Mutating a minibinder against a Myxococcia rhodanese-like protein

A lysine stood out at this site on the target, a rhodanese-like domain-containing protein from Myxococcia, offering both a positive charge and a long hydrocarbon stem. The binder was an 84-residue helical miniprotein. All structures and binding outcomes here were computer predictions, not measurements.

Target: MPQQCDWDISVEDLKALLDRDAKFEFIDVREEGEFAVSNLGAELVPLSTVPERITTLDPDAHIVVHCKSGGRSAHAVKIMRAHGFMNTWNVQGGMIAWIDRIDGSLPLG

Starting binder: MYERLFREILKIIKRSKTKEEFRERFKRLLKEFAELLKGFNPERVYMLGEALYEGREIFTEEQAALLFEIFVAAQLRRIRRAAQ

Here is the predicted structure of the unmutated complex.
Amino acid sequence: MPQQCDWDISVEDLKALLDRDAKFEFIDVREEGEFAVSNLGAELVPLSTVPERITTLDPDAHIVVHCKSGGRSAHAVKIMRAHGFMNTWNVQGGMIAWIDRIDGSLPLG
Amino acid sequence: MYERLFREILKIIKRSKTKEEFRERFKRLLKEFAELLKGFNPERVYMLGEALYEGREIFTEEQAALLFEIFVAAQLRRIRRAAQ
Repeated sequence: MPQQCDWDISVEDLKALLDRDAKFEFIDVREEGEFAVSNLGAELVPLSTVPERITTLDPDAHIVVHCKSGGRSAHAVKIMRAHGFMNTWNVQGGMIAWIDRIDGSLPLG
Repeated sequence: MYERLFREILKIIKRSKTKEEFRERFKRLLKEFAELLKGFNPERVYMLGEALYEGREIFTEEQAALLFEIFVAAQLRRIRRAAQ
């Protein structure tokens, strides 16, 4: 269960960013059906569509990527960092960790 | 030239049963293409290769090609700016 990639942040770190209304690109790489059940207000970019999305992202932007459990988003972060998006972070544990530690009222998609 | 490297990457992805097998084959492939890749950031080259392998059942060949083309273009821009 430990580190999911070299560039993880915790759900607590994400909560802090959201609470202070920080400026960052917030991306959810789950599928539409999962997103429809519950989401954190991120932009939905299913993992298979990431190749197209990175052509339109600012490589200097602060980017935070999450998914259901952190695996798909770790893959997306690796892709982005390979392409020079050096301020890109994976939310460790994804929606599962968020529901467990931050907001247990959300259903899991 | 880069197109040939991309086709070779696809071949080793298909032939590899594990990520470790891919890494070993990819390392040898990169040595074969060392002149073509001169000046590229080696850490990012390995990251791209692994991401393509990990995405082998997610991305179409067309999407994998897009990732590779964007990557090559970005590396060449870096090299050109460093030469100025």

That lysine, target Lys78, formed salt bridges with Glu50 and Glu54 on the binder's third helix. The binder's following loop and fourth helix lay over target Pro51, Ile79 and His83. Each mutant was made from and compared with the reference, meaning the best design so far, initially the starting binder.

1. L48A was predicted to bind far worse. Binder Leu48, on the third helix, only grazed target Ala82 and His83, and alanine kept just the light touch on Ala82. Binder Ala51 also lost its packing against target Lys78, so the leucine may have helped position the helix.

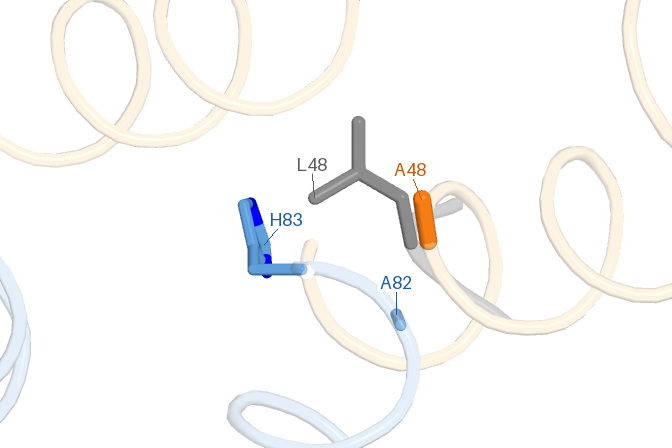
L48A, with the old side chain in gray, the new one in orange and target Ala82 and His83 in blue. Each close-up shows one of several predicted models, with close polar atoms joined by dashes; some don't hold up in repeat predictions, and the text doesn't count them.

2. Together, M47T and I58L gave worse predicted binding. On the third helix, binder Met47 had lain against target Trp7, Lys78, Arg81 and Ala82, whereas the shorter threonine reached only Lys78 and Ala82. Leucine at 58 kept target Leu47 but lost Ser48. Binder Glu54 gained packing against target Lys78, and neither mutation could be blamed alone.

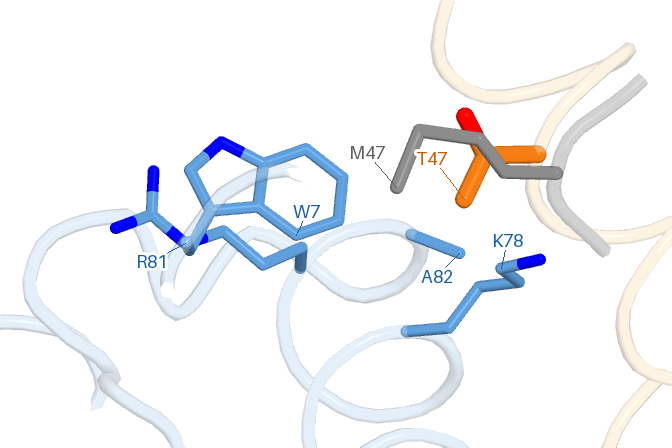
M47T beside target Trp7, Lys78, Arg81 and Ala82.

3. With F59I, the design was predicted to bind far worse. Phe59, in the binder's loop, had rested against target Ser48, Pro51 and Ile79, while isoleucine found no lasting contact, probably for lack of reach. Binder Ala51 and Glu54 also lost contacts with target His75, as did binder Ile58 with target Ser48.

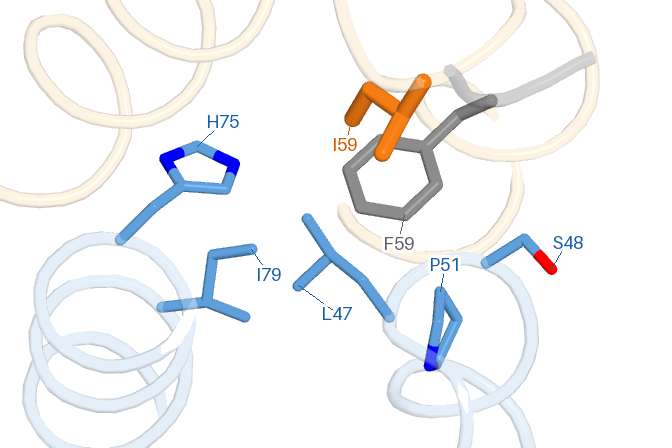
F59I among target Leu47, Ser48, Pro51, His75 and Ile79.

4. F71S made predicted binding much worse. On the fourth helix, binder Phe71 had covered target Ala82 and His83, and serine retained only His83. A small hydroxyl side chain was presumably a poor substitute for a ring over the alanine's methyl group.

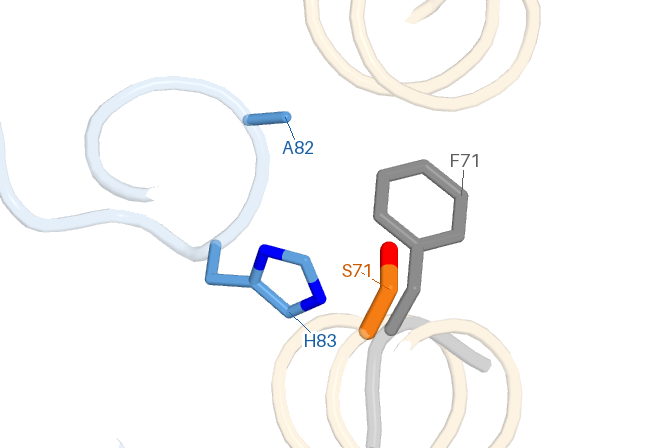
F71S next to target Ala82 and His83.

5. The double mutant M47A and L67A was predicted to bind far worse. Binder Met47 had occupied the patch around target Trp7, and binder Leu67, on the fourth helix, had met target Pro51 and His83. The mutant could not be placed reliably, so lost nonpolar packing was only a plausible explanation.

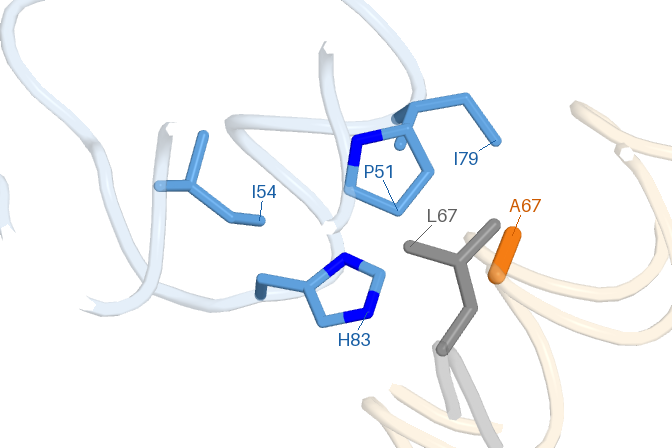
L67A with target Pro51, Ile54, Ile79 and His83.

6. For L67Q, the prediction was far worse binding. Glutamine kept the contact with target Pro51 and the backbone hydrogen bond to target His83, but stopped packing against that histidine. The binder's third helix also lost contacts with target His75 and Ser48, suggesting that a polar amide here unsettled the wider fit.

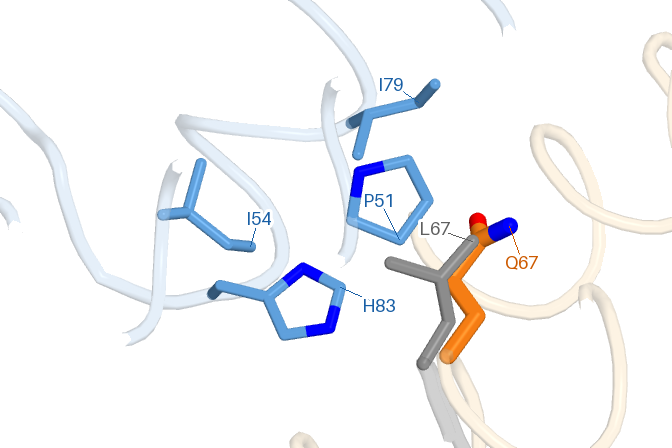
L67Q near target Pro51, Ile54, Ile79 and His83.

7. Combining I58H with L67T led to much worse predicted binding. Binder Ile58 had touched target Leu47 and Ser48, and binder Leu67 had touched target Pro51 and His83. Both replacements were more polar, which may have mattered, but no dependable bound arrangement emerged to show their contacts.

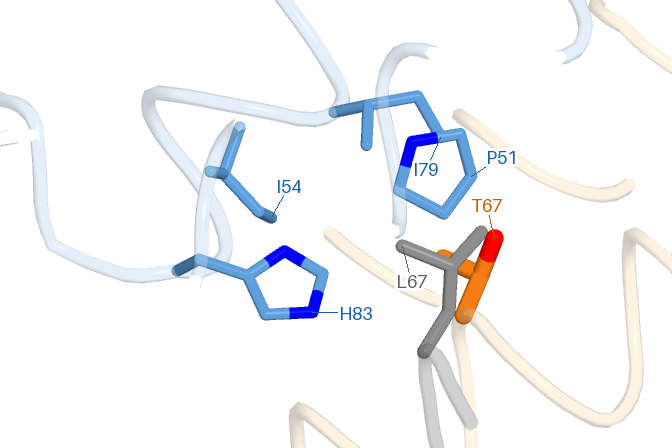
L67T alongside target Pro51, Ile54, Ile79 and His83.

8. M47L was predicted to bind far better and became the reference. Leucine met the same target residues as methionine (Trp7, Lys78, Arg81 and Ala82), while binder Tyr46 gained contact with target Met1. Being branched and less flexible, leucine may have fitted more snugly among the ring, the methyl group and the stems of the basic residues. The contacts alone hardly explained so large a gain.

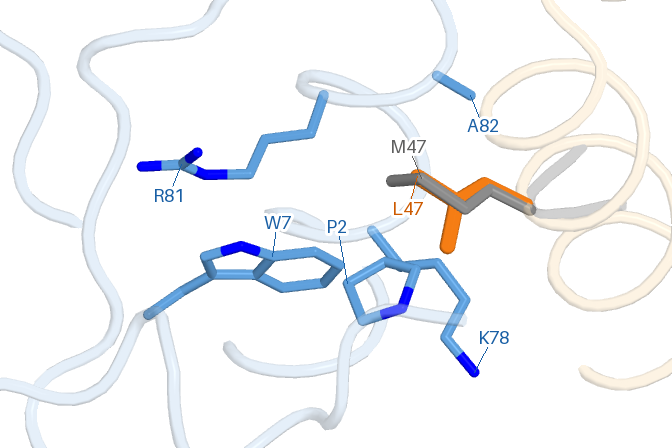
M47L among target Pro2, Trp7, Lys78, Arg81 and Ala82.

9. Against this new reference, L47Q was predicted to bind far worse. Glutamine kept target Ala82 but gave up Trp7, Lys78 and Arg81, and binder Tyr46 left target Met1. Since glutamine was broadly similar in size, its polarity was the likelier problem.

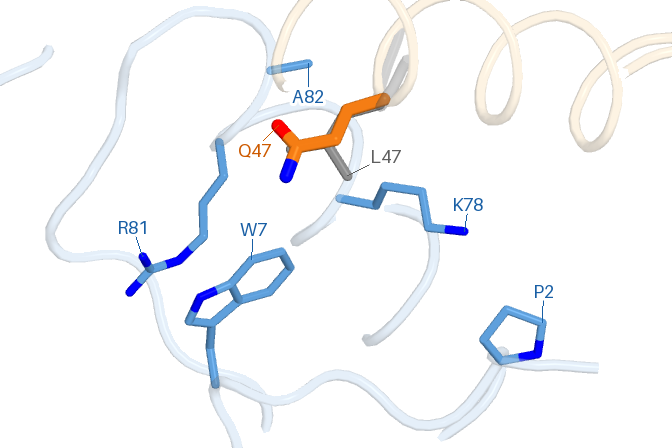
L47Q with target Pro2, Trp7, Lys78, Arg81 and Ala82.

10. L47W gave worse predicted binding. Tryptophan retained all of leucine's partners and added target Pro2 and Met86, and binder Arg44 also reached Met86. Broader contact thus brought no benefit, perhaps because the bulky ring fitted less comfortably than a medium-sized aliphatic chain.

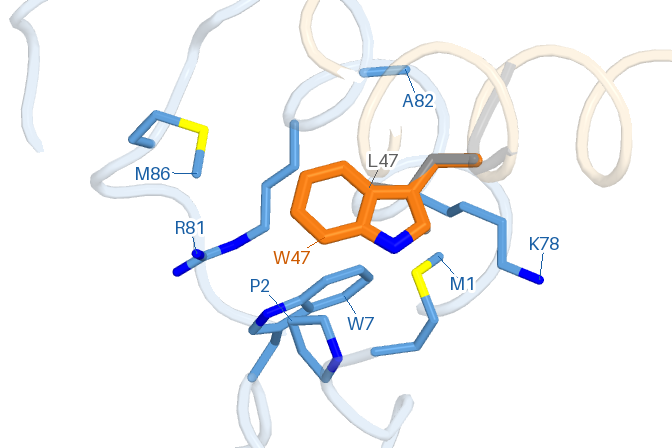
L47W amid target Met1, Pro2, Trp7, Lys78, Arg81, Ala82 and Met86.

11. E43L left predicted binding essentially unchanged and was not kept. Binder Glu43, on the third helix, had touched target Pro2, and leucine reached target Met1 as well. Extra nonpolar contact from this position to the end of the target chain apparently counted for little.

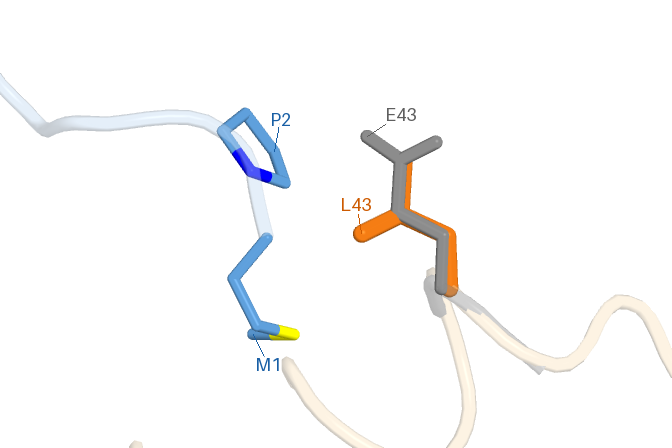
E43L beside target Met1 and Pro2.

12. The E54T mutant was predicted to bind far worse. Binder Glu54 had lain against target His75 and Lys78, forming a salt bridge with the lysine. Threonine, shorter and uncharged, kept only His75, and binder Tyr46 lost target Met1. The missing charge pair was a likely cause.

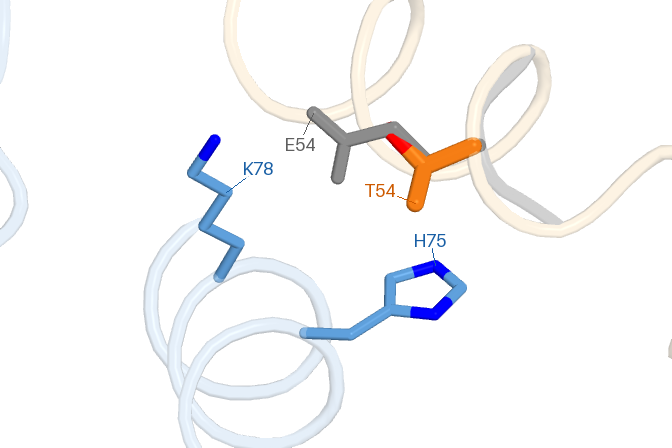
E54T next to target His75 and Lys78.

13. E54N also made predicted binding far worse. Asparagine stayed against target His75 but lost both the packing and the salt bridge with target Lys78. Binder Leu47 and Ala51 lost that lysine too, and binder Tyr46 lost target Met1. The glutamate may have helped hold the lysine where its neighbors could reach it.

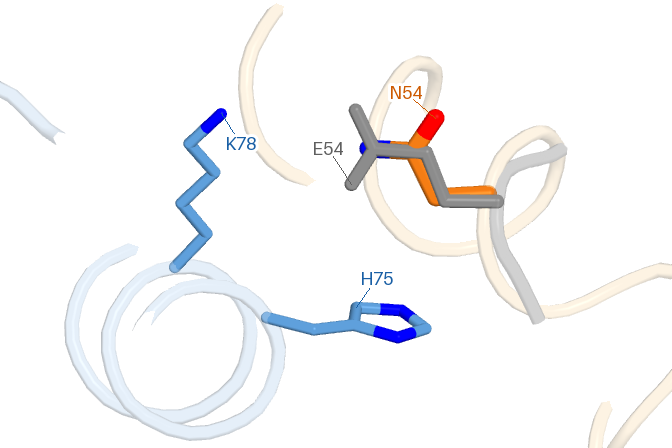
E54N with target His75 and Lys78.

14. F59L was predicted to bind much worse. In this reference, binder Phe59 spanned target Ser48, Pro51, His75 and Ile79, of which leucine reached only Pro51. Binder Gln63 lost target Pro51 and its hydrogen bond to target Glu52, although binder Leu67 gained target Ile79. Hydrophobicity without the broad ring seemed insufficient.

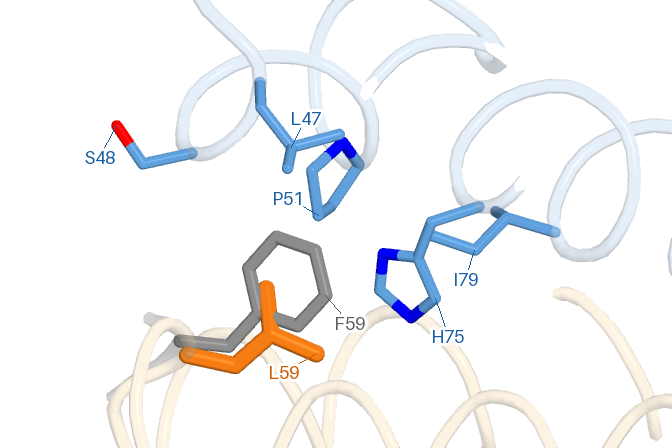
F59L among target Leu47, Ser48, Pro51, His75 and Ile79.

15. Pairing I58F with F59T produced far worse predicted binding. The original pair had covered target Leu47, Ser48, Pro51, His75 and Ile79, but the mutant's placement was too uncertain to assign contacts. A ring at binder position 58 apparently could not replace the one removed from 59.

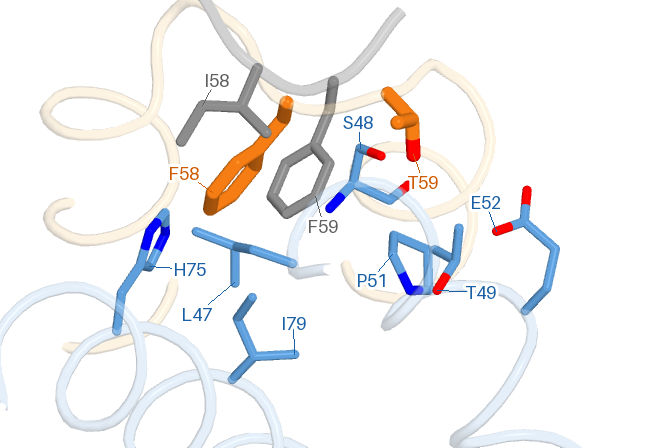
F59T and I58F laid onto the earlier design's pose, near target Leu47, Ser48, Pro51, His75 and Ile79.

16. With E54S, predicted binding was far worse. Serine touched target His75 but not Lys78, and binder Ala51 also lost the lysine. Like threonine and asparagine, it lacked glutamate's length and charge, and these mutants could not separate the two properties.

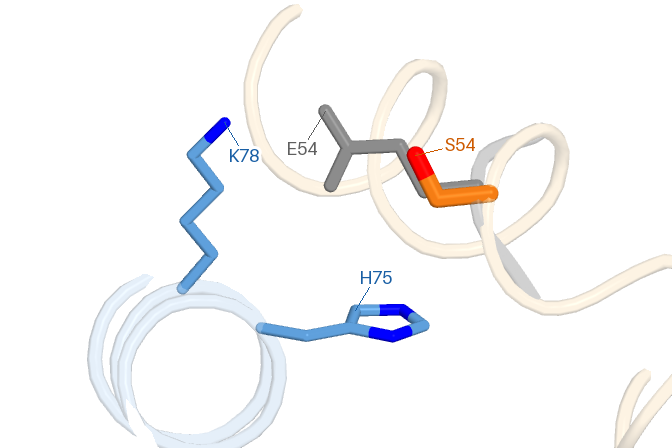
E54S beside target His75 and Lys78.

17. The mutant carrying I58A and F59M was predicted to bind far worse. Alanine made no persistent contact, and methionine merely brushed target His75. Binder Gln63 lost target Pro51 and Glu52, and binder Tyr46 lost target Met1, while binder Leu67 gained target Ile79. The loop region seemed to have lost its hold, through either mutation or both.

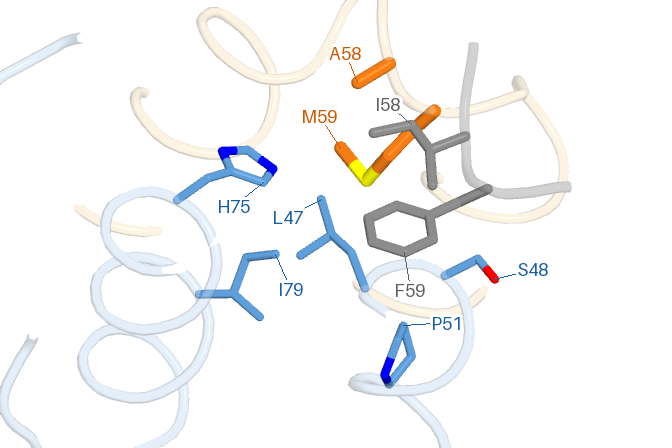
F59M and I58A with target Leu47, Ser48, Pro51, His75 and Ile79.

18. E54Q plus Q63Y gave much worse predicted binding. Glutamine at 54 replaced the salt bridge to target Lys78 with a hydrogen bond and lost target His75. Tyrosine at 63 traded hydrogen bonds to target Glu52 and the Ser48 backbone for one to the target's Leu47 backbone, lying against Leu47, Ser48 and Pro51. Binder Leu67 and Phe71 gained target Ile79 and His83, respectively, but the lost polar interactions at either mutated position may have outweighed this.

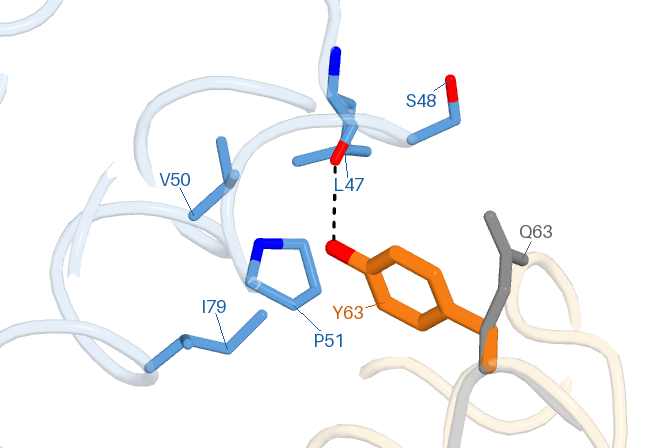
Q63Y with the old binder laid onto the new pose, near target Leu47, Ser48, Val50, Pro51 and Ile79.

19. Y53F with I70T was predicted to bind better, and both were kept. Neither ring at 53, on the third helix, had a stable target contact. On the fourth helix, binder Ile70 had rested against target His83, whereas threonine only skimmed target Thr55 and His83, and binder Phe71 gained packing against that histidine. These contacts did not clearly explain the improvement, and neither mutation was tested alone.

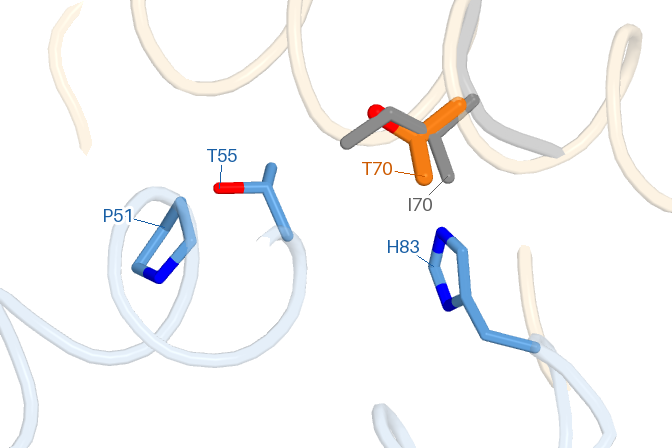
I70T near target Pro51, Thr55 and His83.

The best design carried M47L, Y53F and I70T. It had a confidently modelled interface and was predicted to bind far better than the starting binder.

Final binder: MYERLFREILKIIKRSKTKEEFRERFKRLLKEFAELLKGFNPERVYLLGEALFEGREIFTEEQAALLFETFVAAQLRRIRRAAQ

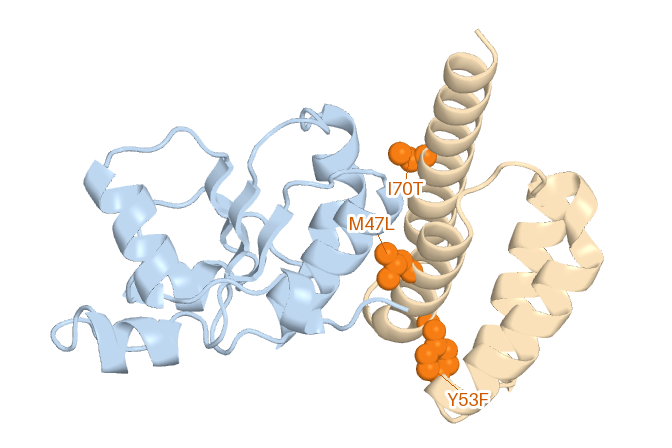
The final complex, with the target in pale blue, the binder in pale orange and the side chains from M47L, Y53F and I70T as orange spheres.

Around target Lys78, the predictions favored a binder that met both the charge and the stem: glutamate at 54 for the salt bridge, and a medium-sized nonpolar residue at 47, with leucine the best of those tried. Over target Pro51, Ile79 and His83, they favored binder Phe59, Leu67 and Phe71, and binder Leu48 was worth keeping despite its slight contact. Binder Ile58 and Gln63 were changed only alongside other positions, and binder Glu50 and Ala51 not at all, so their individual importance remained open.

The changes to avoid in the binder were short neutral residues at 54, aliphatic substitutes for the ring at 59, polar residues at 47 or 67, tryptophan at 47, and small side chains at 48 or 71.